The target was a cyclic nucleotide-binding domain-containing protein from the Terrabacteria group of bacteria, and the sequence used may represent just one domain of it. Its binding site was formed mostly by strands and loops, with a helix at one edge.

Target sequence: MAATAELGQDERMELLRGVRLFHGVGDEDLATIAAKANEVSFDPGRTIVRQGEVGTGFFMIVSGIARVVRDGETLSRLGPGEFFGELSLLDGQPRIANVVAEEPTTCLALASWDFEAILASEPGVALAVLRGVARRLRSVSEDHRH

Starting design, a 72-residue helical minibinder: MKFLIKEYYKYLDKLIYYINRGNVKKAKKSFRLLEKYYFGIFKKDPSYDNQEMDVMFLLAKRFFEKFIKESQ

Predicted complex (target, then binder):
Amino acid sequence: MAATAELGQDERMELLRGVRLFHGVGDEDLATIAAKANEVSFDPGRTIVRQGEVGTGFFMIVSGIARVVRDGETLSRLGPGEFFGELSLLDGQPRIANVVAEEPTTCLALASWDFEAILASEPGVALAVLRGVARRLRSVSEDHRH
Amino acid sequence: MKFLIKEYYKYLDKLIYYINRGNVKKAKKSFRLLEKYYFGIFKKDPSYDNQEMDVMFLLAKRFFEKFIKESQ
Repeated sequence: MAATAELGQDERMELLRGVRLFHGVGDEDLATIAAKANEVSFDPGRTIVRQGEVGTGFFMIVSGIARVVRDGETLSRLGPGEFFGELSLLDGQPRIANVVAEEPTTCLALASWDFEAILASEPGVALAVLRGVARRLRSVSEDHRH
Repeated sequence: MKFLIKEYYKYLDKLIYYINRGNVKKAKKSFRLLEKYYFGIFKKDPSYDNQEMDVMFLLAKRFFEKFIKESQ
């Protein structure tokens, strides 16, 4: 079972500042995210999101490494400041890959209902997610041309 | 197994919907069914490994309990 921690607002703010995705995001926007985010940790080898399942979590890596695996093949690795899980929340489709903790990995997690509310009310966060999605899409397009 | 997972997400959605509408009775029913299907998945396949499902259940339970406390 995944572990969740009951952290104070200031502690969540500090962890969130360590997430590269939010570099340059103002303290008011970070406070909103921190109020809704939950710290979760995963042991090595655990499947955080499972390929083929419809998921409801958005995950931001604070520490550790997660491996992106599709049909048994490692496609990439995600480290601190990176995020995953956004596609299923944005389009409602099944997870396209497994994301597996390669080492002890800590994430800040947002449930889909909080993620949607944050995107609707916080333009700075929405832009940061859009930039991250765009970078990922560009990488995927280059890979799939072969 | 796909049925149980589908029902889990169905009642997760219903739970959130009824909490947001302030419907205590239907939120309680939705949570009971969410819980039933959550444990049903792991009862059927104890080796099933999808950690976000555990995380989302815990977050949904926290959200529900807060809603019930505030509704009293």

The target's strands contributed Asn38, Phe42 and the stretch from Gly45 to Val49, its loops supplied Arg50, Glu53 to Thr56 and Arg95, and the helix presented Trp113. The binder met this surface with its first and third helices and the loop leading into the third. All structures here were modelled, so every effect on binding is a prediction rather than a measurement.

Round 1 changed the binder's arginine 62 to lysine, in the third helix. The arginine had only grazed the target's Asn38. Predicted binding was improved, and this became the best design so far. Lys62 hydrogen-bonded to Asn38, perhaps because the shorter side chain placed its charged tip more conveniently. Meanwhile, binder Asp49 exchanged its salt bridge with target Arg46 for simple contact.

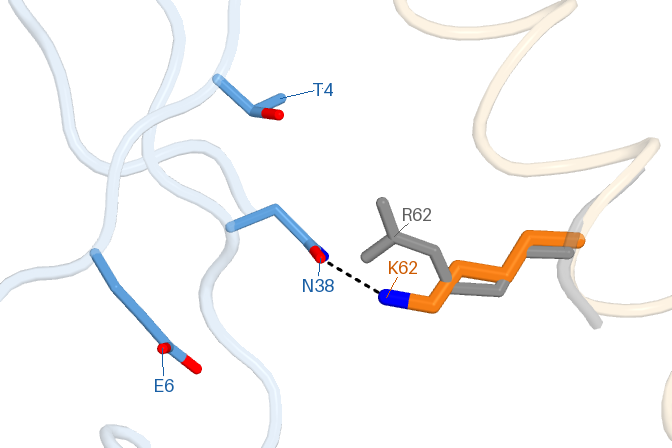
Arginine 62 to lysine beside target Thr4, Glu6 and Asn38, with the old side chain gray, the new one orange and target residues blue. In every panel, a dashed line is a polar contact in that particular model; the discussion ignores those that don't recur across predictions.

Round 2 combined aspartate 49 to histidine with methionine 56 to phenylalanine. From the binder's loop, Asp49 had touched target Arg46 and hydrogen-bonded to Thr47 and Arg50. Met56, in the third helix, had rested against target Thr56, Gly57, Ala111 and Trp113. Predicted affinity decreased sharply, and no reliable complex emerged. Either ring might have been too bulky or rigid for its place.

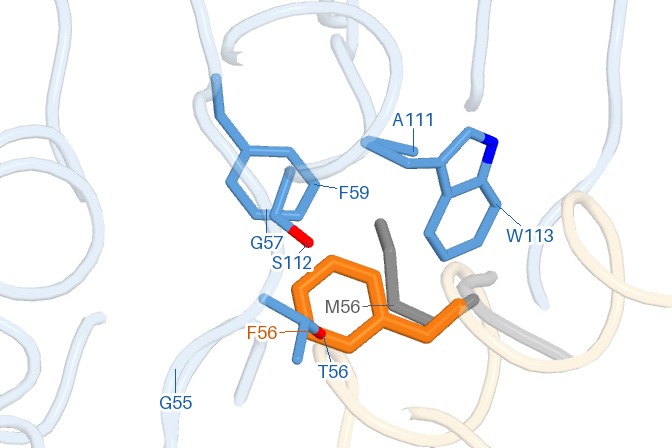
Methionine 56 to phenylalanine, overlaid on the earlier pose near target Thr56, Gly57, Ala111 and Trp113.

Round 3 made two substitutions, tyrosine 38 to phenylalanine and tyrosine 48 to glutamate. The first, in the second helix, had no persistent target contact, while the loop's Tyr48 had leaned on target Arg50 and hydrogen-bonded to Glu53. The variant was a far poorer predicted binder, with an uncertain placement. Glutamate would remove the ring and bring negative charge near Glu53, a plausible but unisolated cause.

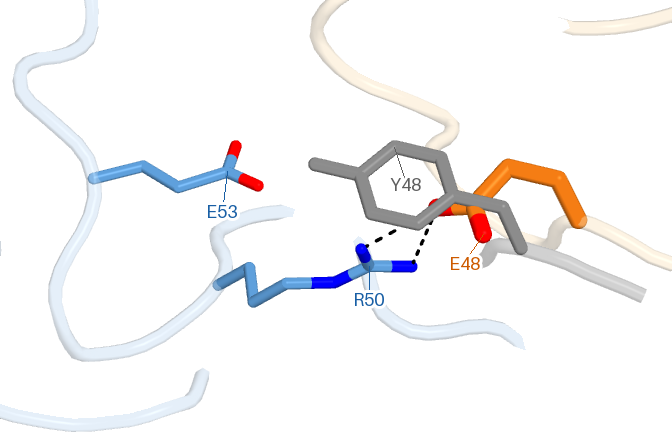
Tyrosine 48 to glutamate, with target Arg50 and Glu53.

In round 4, aspartate 49 to glutamine accompanied phenylalanine 63 to isoleucine. Asp49 had bonded to target Thr47 and Arg50, and Phe63, in the third helix, had lain against Trp113. Together they were predicted to diminish binding greatly, and the model could not place the binder confidently. The longer glutamine may have overshot Thr47, although isoleucine could also have contributed.

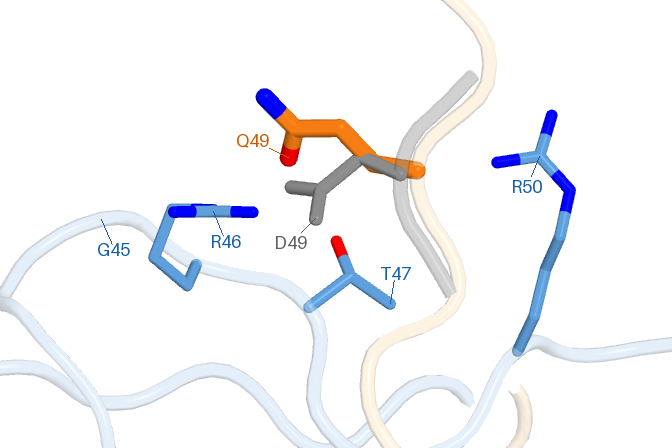
Aspartate 49 to glutamine among target Gly45, Arg46, Thr47 and Arg50.

Round 5 changed glutamate 52 to tyrosine and leucine 59 to valine, both in the third helix. Glu52 had formed a salt bridge with target Arg95, hydrogen-bonded to the backbones of Ile48, Thr56 and Gly57, and touched Val49 and Phe59. Leu59 had contacted target Asn38 and Trp113. Predicted binding was severely reduced, leaving no trustworthy arrangement. A large, neutral ring probably could not replace a carboxylate held between a positive charge and backbone groups.

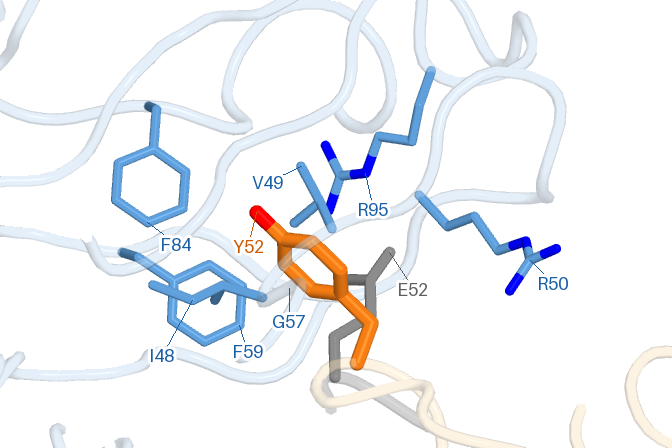
Glutamate 52 to tyrosine, overlaid on the earlier pose near target Ile48, Val49, Gly57, Phe59 and Arg95.

Round 6 tested aspartate 49 to arginine alone, at the loop position touching target Arg46, Thr47 and Arg50. Predicted affinity decreased steeply, and the binding geometry became uncertain. This showed that position 49 mattered by itself. A long, positive side chain was probably ill suited to a short hydrogen-bonding reach beside the target's arginines.

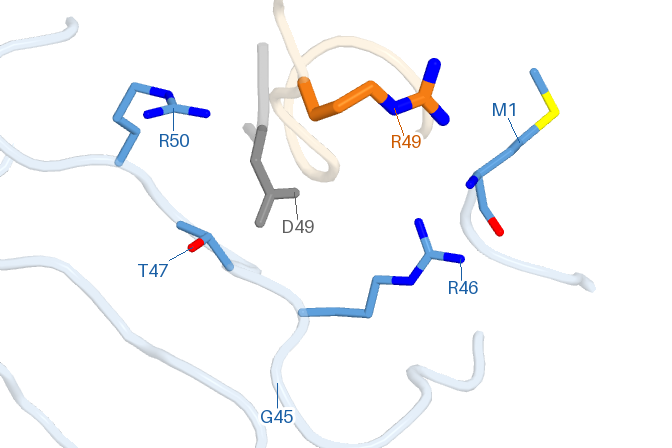
Aspartate 49 to arginine near target Arg46, Thr47 and Arg50.

Round 7 paired phenylalanine 3 to tyrosine, in the first helix, with lysine 44 to tyrosine, in the second. Neither original residue had consistently touched the target. The pair was predicted to boost binding greatly and was carried forward. Neither tyrosine made a lasting target contact, so the interface did not explain the gain. An effect on the binder's own fold was possible, but neither substitution could be credited separately.

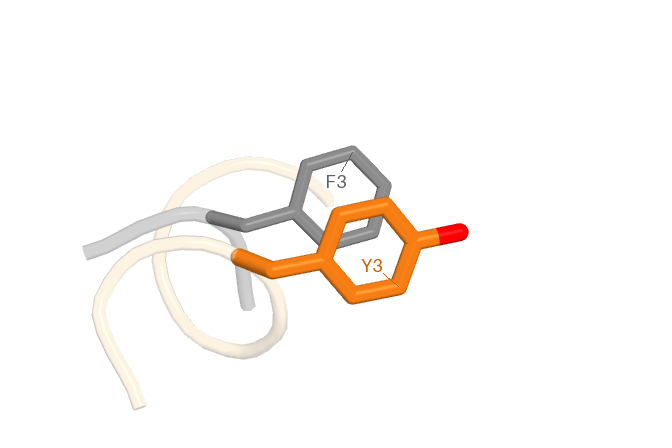
Phenylalanine 3 to tyrosine, with no target residue near enough to draw.

Round 8 brought tyrosine 9 to valine and alanine 60 to asparagine. From the first helix, Tyr9 had covered target Val54 and Thr56, and from the third, Ala60 had sat against Trp113. The result was a much poorer predicted binder with no dependable docking position. Valine may have left a gap, or the larger, polar asparagine may have crowded the tryptophan.

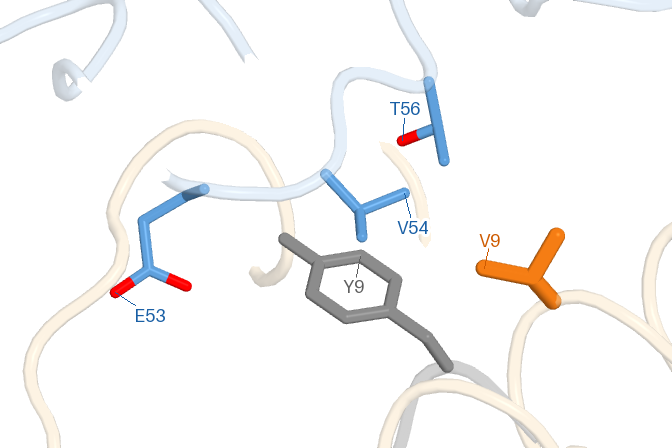
Tyrosine 9 to valine beside target Glu53, Val54 and Thr56.

Round 9 changed glutamate 7 to lysine, at a first-helix position with no regular target contact. Predicted binding was essentially unchanged, and the substitution was not kept. The lysine also stayed clear of the target, which probably explained why reversing the charge mattered so little.

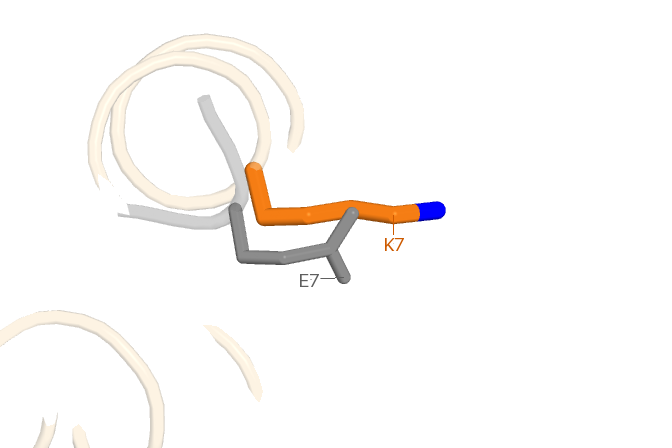
Glutamate 7 to lysine, with no target residue close enough to show.

Round 10 joined phenylalanine 39 to leucine, in the second helix, with leucine 58 to glutamate, in the third. Both original residues had lain outside the interface. Predicted affinity stayed about level, so the best design so far was retained. Neither replacement engaged the target, and the fold apparently tolerated the pair.

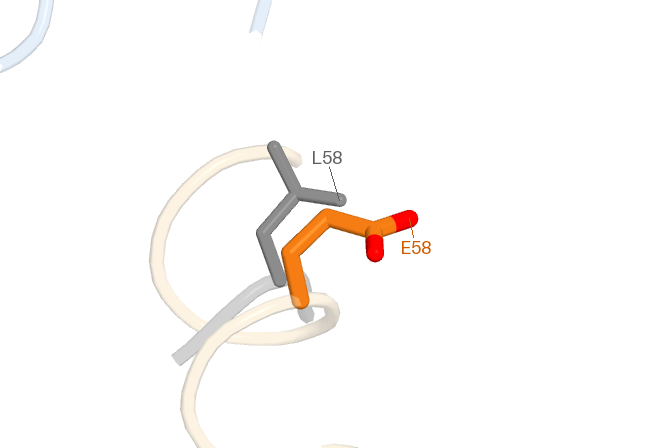
Leucine 58 to glutamate, with no target residue within drawing range.

In round 11, glutamate 52 to valine came with phenylalanine 63 to tyrosine. Glu52 had linked target Arg95 with nearby backbone groups, and Phe63 had touched Trp113. Predicted binding was greatly reduced, and no convincing complex formed. Valine's short, nonpolar side chain could supply neither the salt bridge nor the hydrogen bonds, making it the likelier culprit.

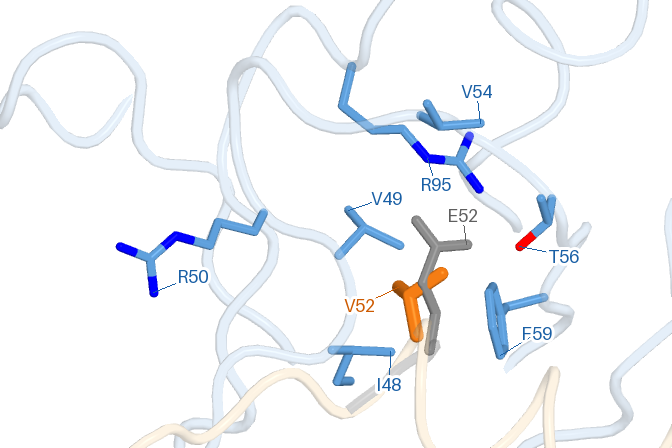
Glutamate 52 to valine, overlaid on the earlier pose near target Val49, Thr56, Phe59 and Arg95.

Round 12 combined asparagine 50 to threonine with glutamate 52 to leucine. The loop's Asn50 had rested on target Arg50, while Glu52 had touched Val49 and Phe59 besides making its polar bonds. Predicted affinity decreased heavily, and the binder's position was unresolved. Leucine might suit those hydrophobic neighbours but would leave Arg95 without its partner. The threonine's share was unknown.

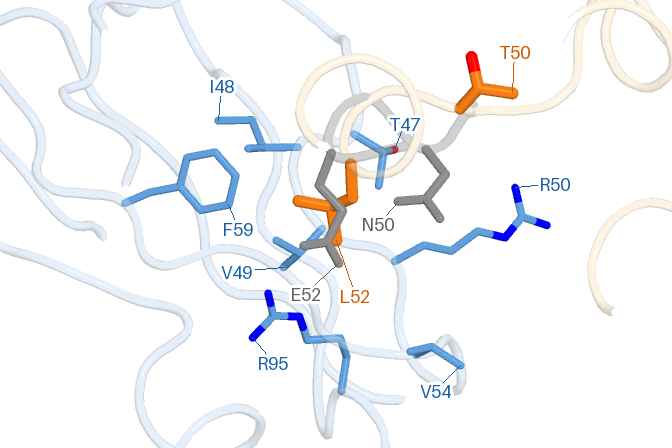
Glutamate 52 to leucine and asparagine 50 to threonine, overlaid on the earlier pose near target Val49, Arg50, Phe59 and Arg95.

Round 13 changed leucine 12 to phenylalanine and aspartate 49 to asparagine. Leu12, in the first helix, had touched target Trp113. In the best design so far, Asp49 had regained its salt bridge to Arg46 alongside its bonds to Thr47 and Arg50. These substitutions were predicted to diminish binding substantially. Asn49 kept the hydrogen bonds but lost contact with Arg46, and Phe12 reached target Thr56 as well as Trp113. Binder Gln51 and Met56 also gained contacts. The lost charge or the bulkier ring may have outweighed these additions.

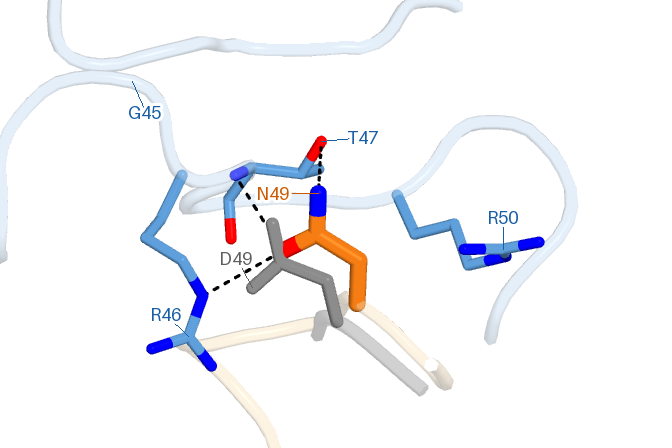
Aspartate 49 to asparagine with target Gly45, Arg46, Thr47 and Arg50.

Round 14 made the single substitution aspartate 49 to phenylalanine, replacing the partner of target Arg46, Thr47 and Arg50. This was a far poorer predicted binder, without a credible bound arrangement. Since histidine, glutamine, arginine and asparagine had also appeared in poorer variants, the position seemed to favor being both short and negatively charged.

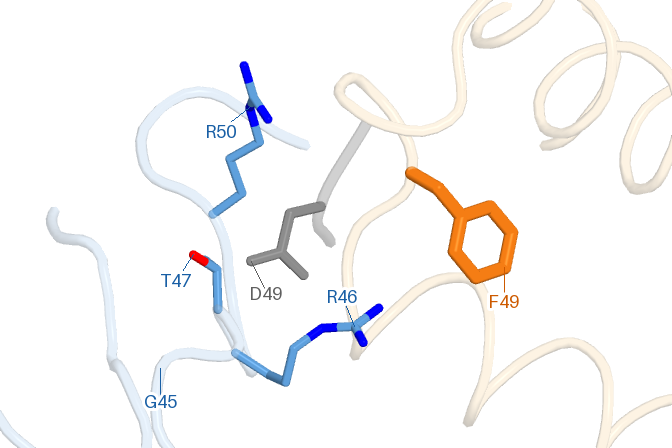
Aspartate 49 to phenylalanine, overlaid on the earlier pose near target Arg46, Thr47 and Arg50.

Round 15 paired phenylalanine 42 to histidine with phenylalanine 63 to lysine. The binder's Phe42, in the second helix, had no stable target contact, whereas Phe63 had lain on Trp113. Predicted binding was improved, and both substitutions were kept. His42 remained outside the interface, and Lys63 preserved the Trp113 contact. Lysine can lay its carbon chain along an aromatic ring and offer a cation–π interaction, though the gain could have come from either change.

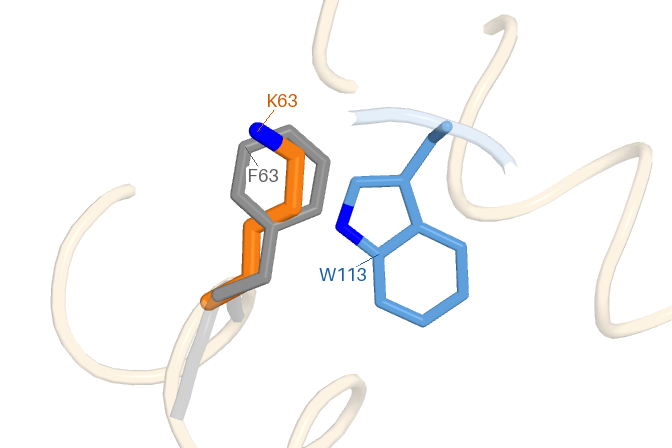
Phenylalanine 63 to lysine beside target Trp113.

Round 16 changed glutamine 51 to arginine and leucine 59 to valine. At the start of the third helix, Gln51 had nestled among target Phe42, Arg46, Thr47 and Ile48, with a backbone-to-backbone hydrogen bond to Thr47. Leu59 had touched target Asn38 and Trp113. Predicted affinity decreased markedly. Val59 kept those contacts, but Arg51 retained only Phe42 and Arg46, bringing like charges together. Binder Asp49 gained a salt bridge to Arg46 yet lost its hydrogen bonds to Thr47, suggesting that the arginine had dislodged the loop.

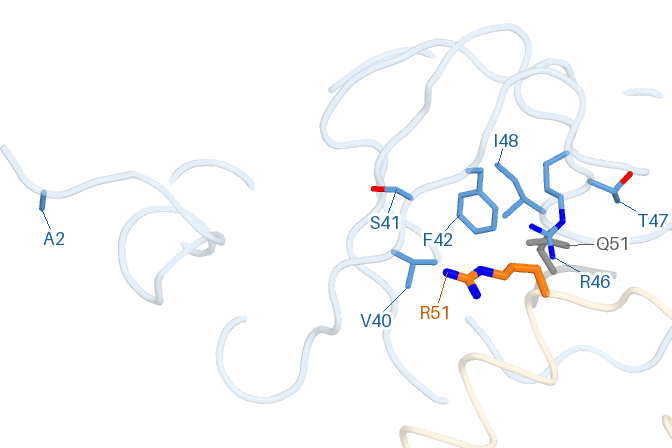
Glutamine 51 to arginine among target Phe42, Arg46, Thr47 and Ile48.

Round 17 tried glutamate 52 to arginine alone, at the residue bonded to target Arg95 and the backbones of Ile48, Thr56 and Gly57. Predicted binding was drastically reduced, with no reliable placement. Arginine would probably repel Arg95, and like tyrosine, valine and leucine, it lacked the carboxylate that this pocket appeared to need.

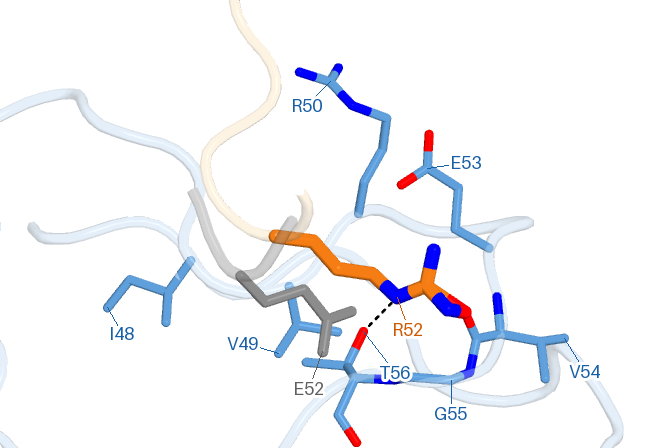
Glutamate 52 to arginine near target Ile48, Val49, Gly55 and Thr56.

Round 18 combined glutamine 51 to phenylalanine with leucine 58 to aspartate. Gln51 had fitted against target Phe42 and Arg46 to Ile48, while Leu58 had made no sustained contact. The pair was predicted to diminish binding strongly. Phe51 touched target Met1, Ala2, Phe42 and Arg46 but lost Thr47 and Ile48, and Asp58 brushed Thr4. Binder Asp49 gained an Arg46 salt bridge but lost its bond to the Thr47 backbone. As with arginine, a larger residue at 51 seemed to disturb the fit along this strand, although Asp58 may have contributed.

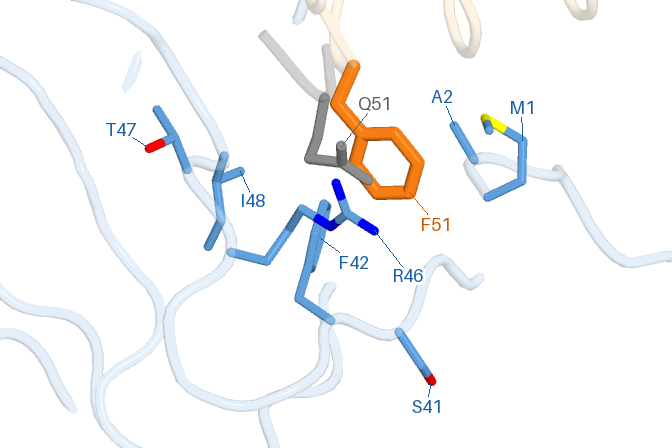
Glutamine 51 to phenylalanine near target Met1, Ala2, Phe42, Arg46 and Thr47.

The best design overall came from round 15 and carried Tyr3, His42, Tyr44, Lys62 and Lys63. It was a far better predicted binder than the start, with a confidently modelled interface, although the early Lys62 hydrogen bond was no longer among its steady contacts.

Final sequence: MKYLIKEYYKYLDKLIYYINRGNVKKAKKSFRLLEKYYFGIHKYDPSYDNQEMDVMFLLAKKKFEKFIKESQ

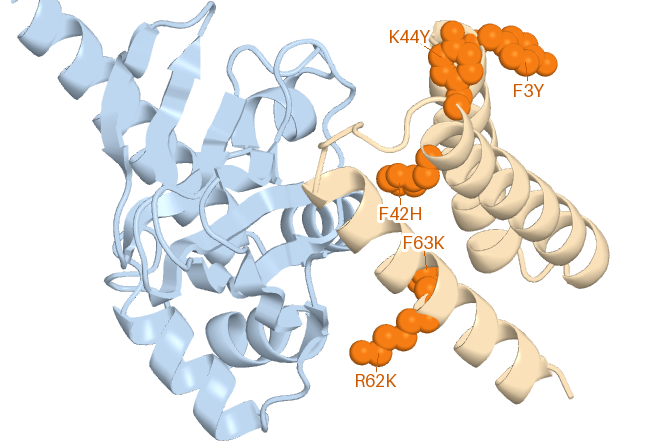
The whole final complex, with the target pale blue, the binder pale orange and side chains that differ from the start as orange spheres.

For this target, the predictions favored a precise polar core. They called for short, acidic Asp49 against target Thr47 and Arg46, neutral Gln51 along the same strand, and Glu52 reaching Arg95 and the backbones of Thr56 and Gly57. Single substitutions supported positions 49 and 52 directly, whereas the case for 51 rested on pairs. The Arg46 salt bridge came and went, and gaining it did not rescue variants that lost bonds to Thr47.

Around that core, with less certainty about each position, the predictions favored aromatic binder residues Tyr9 against target Val54 and Thr56, and Tyr48 against Arg50 and Glu53. Nonpolar Val55 covered target Val40 and Phe42, and flexible Met56 lay over Gly57 and Ala111. Target Trp113 was best surrounded by the binder's Leu12, Ile16, Leu59 and small Ala60, with lysine suitable at 63. The changes to avoid were positive charge or bulky rings at 49, 51 and 52, and any loss of the carboxylates at 49 and 52. Every predicted gain came from leaving that core intact and changing the rim or positions away from the target.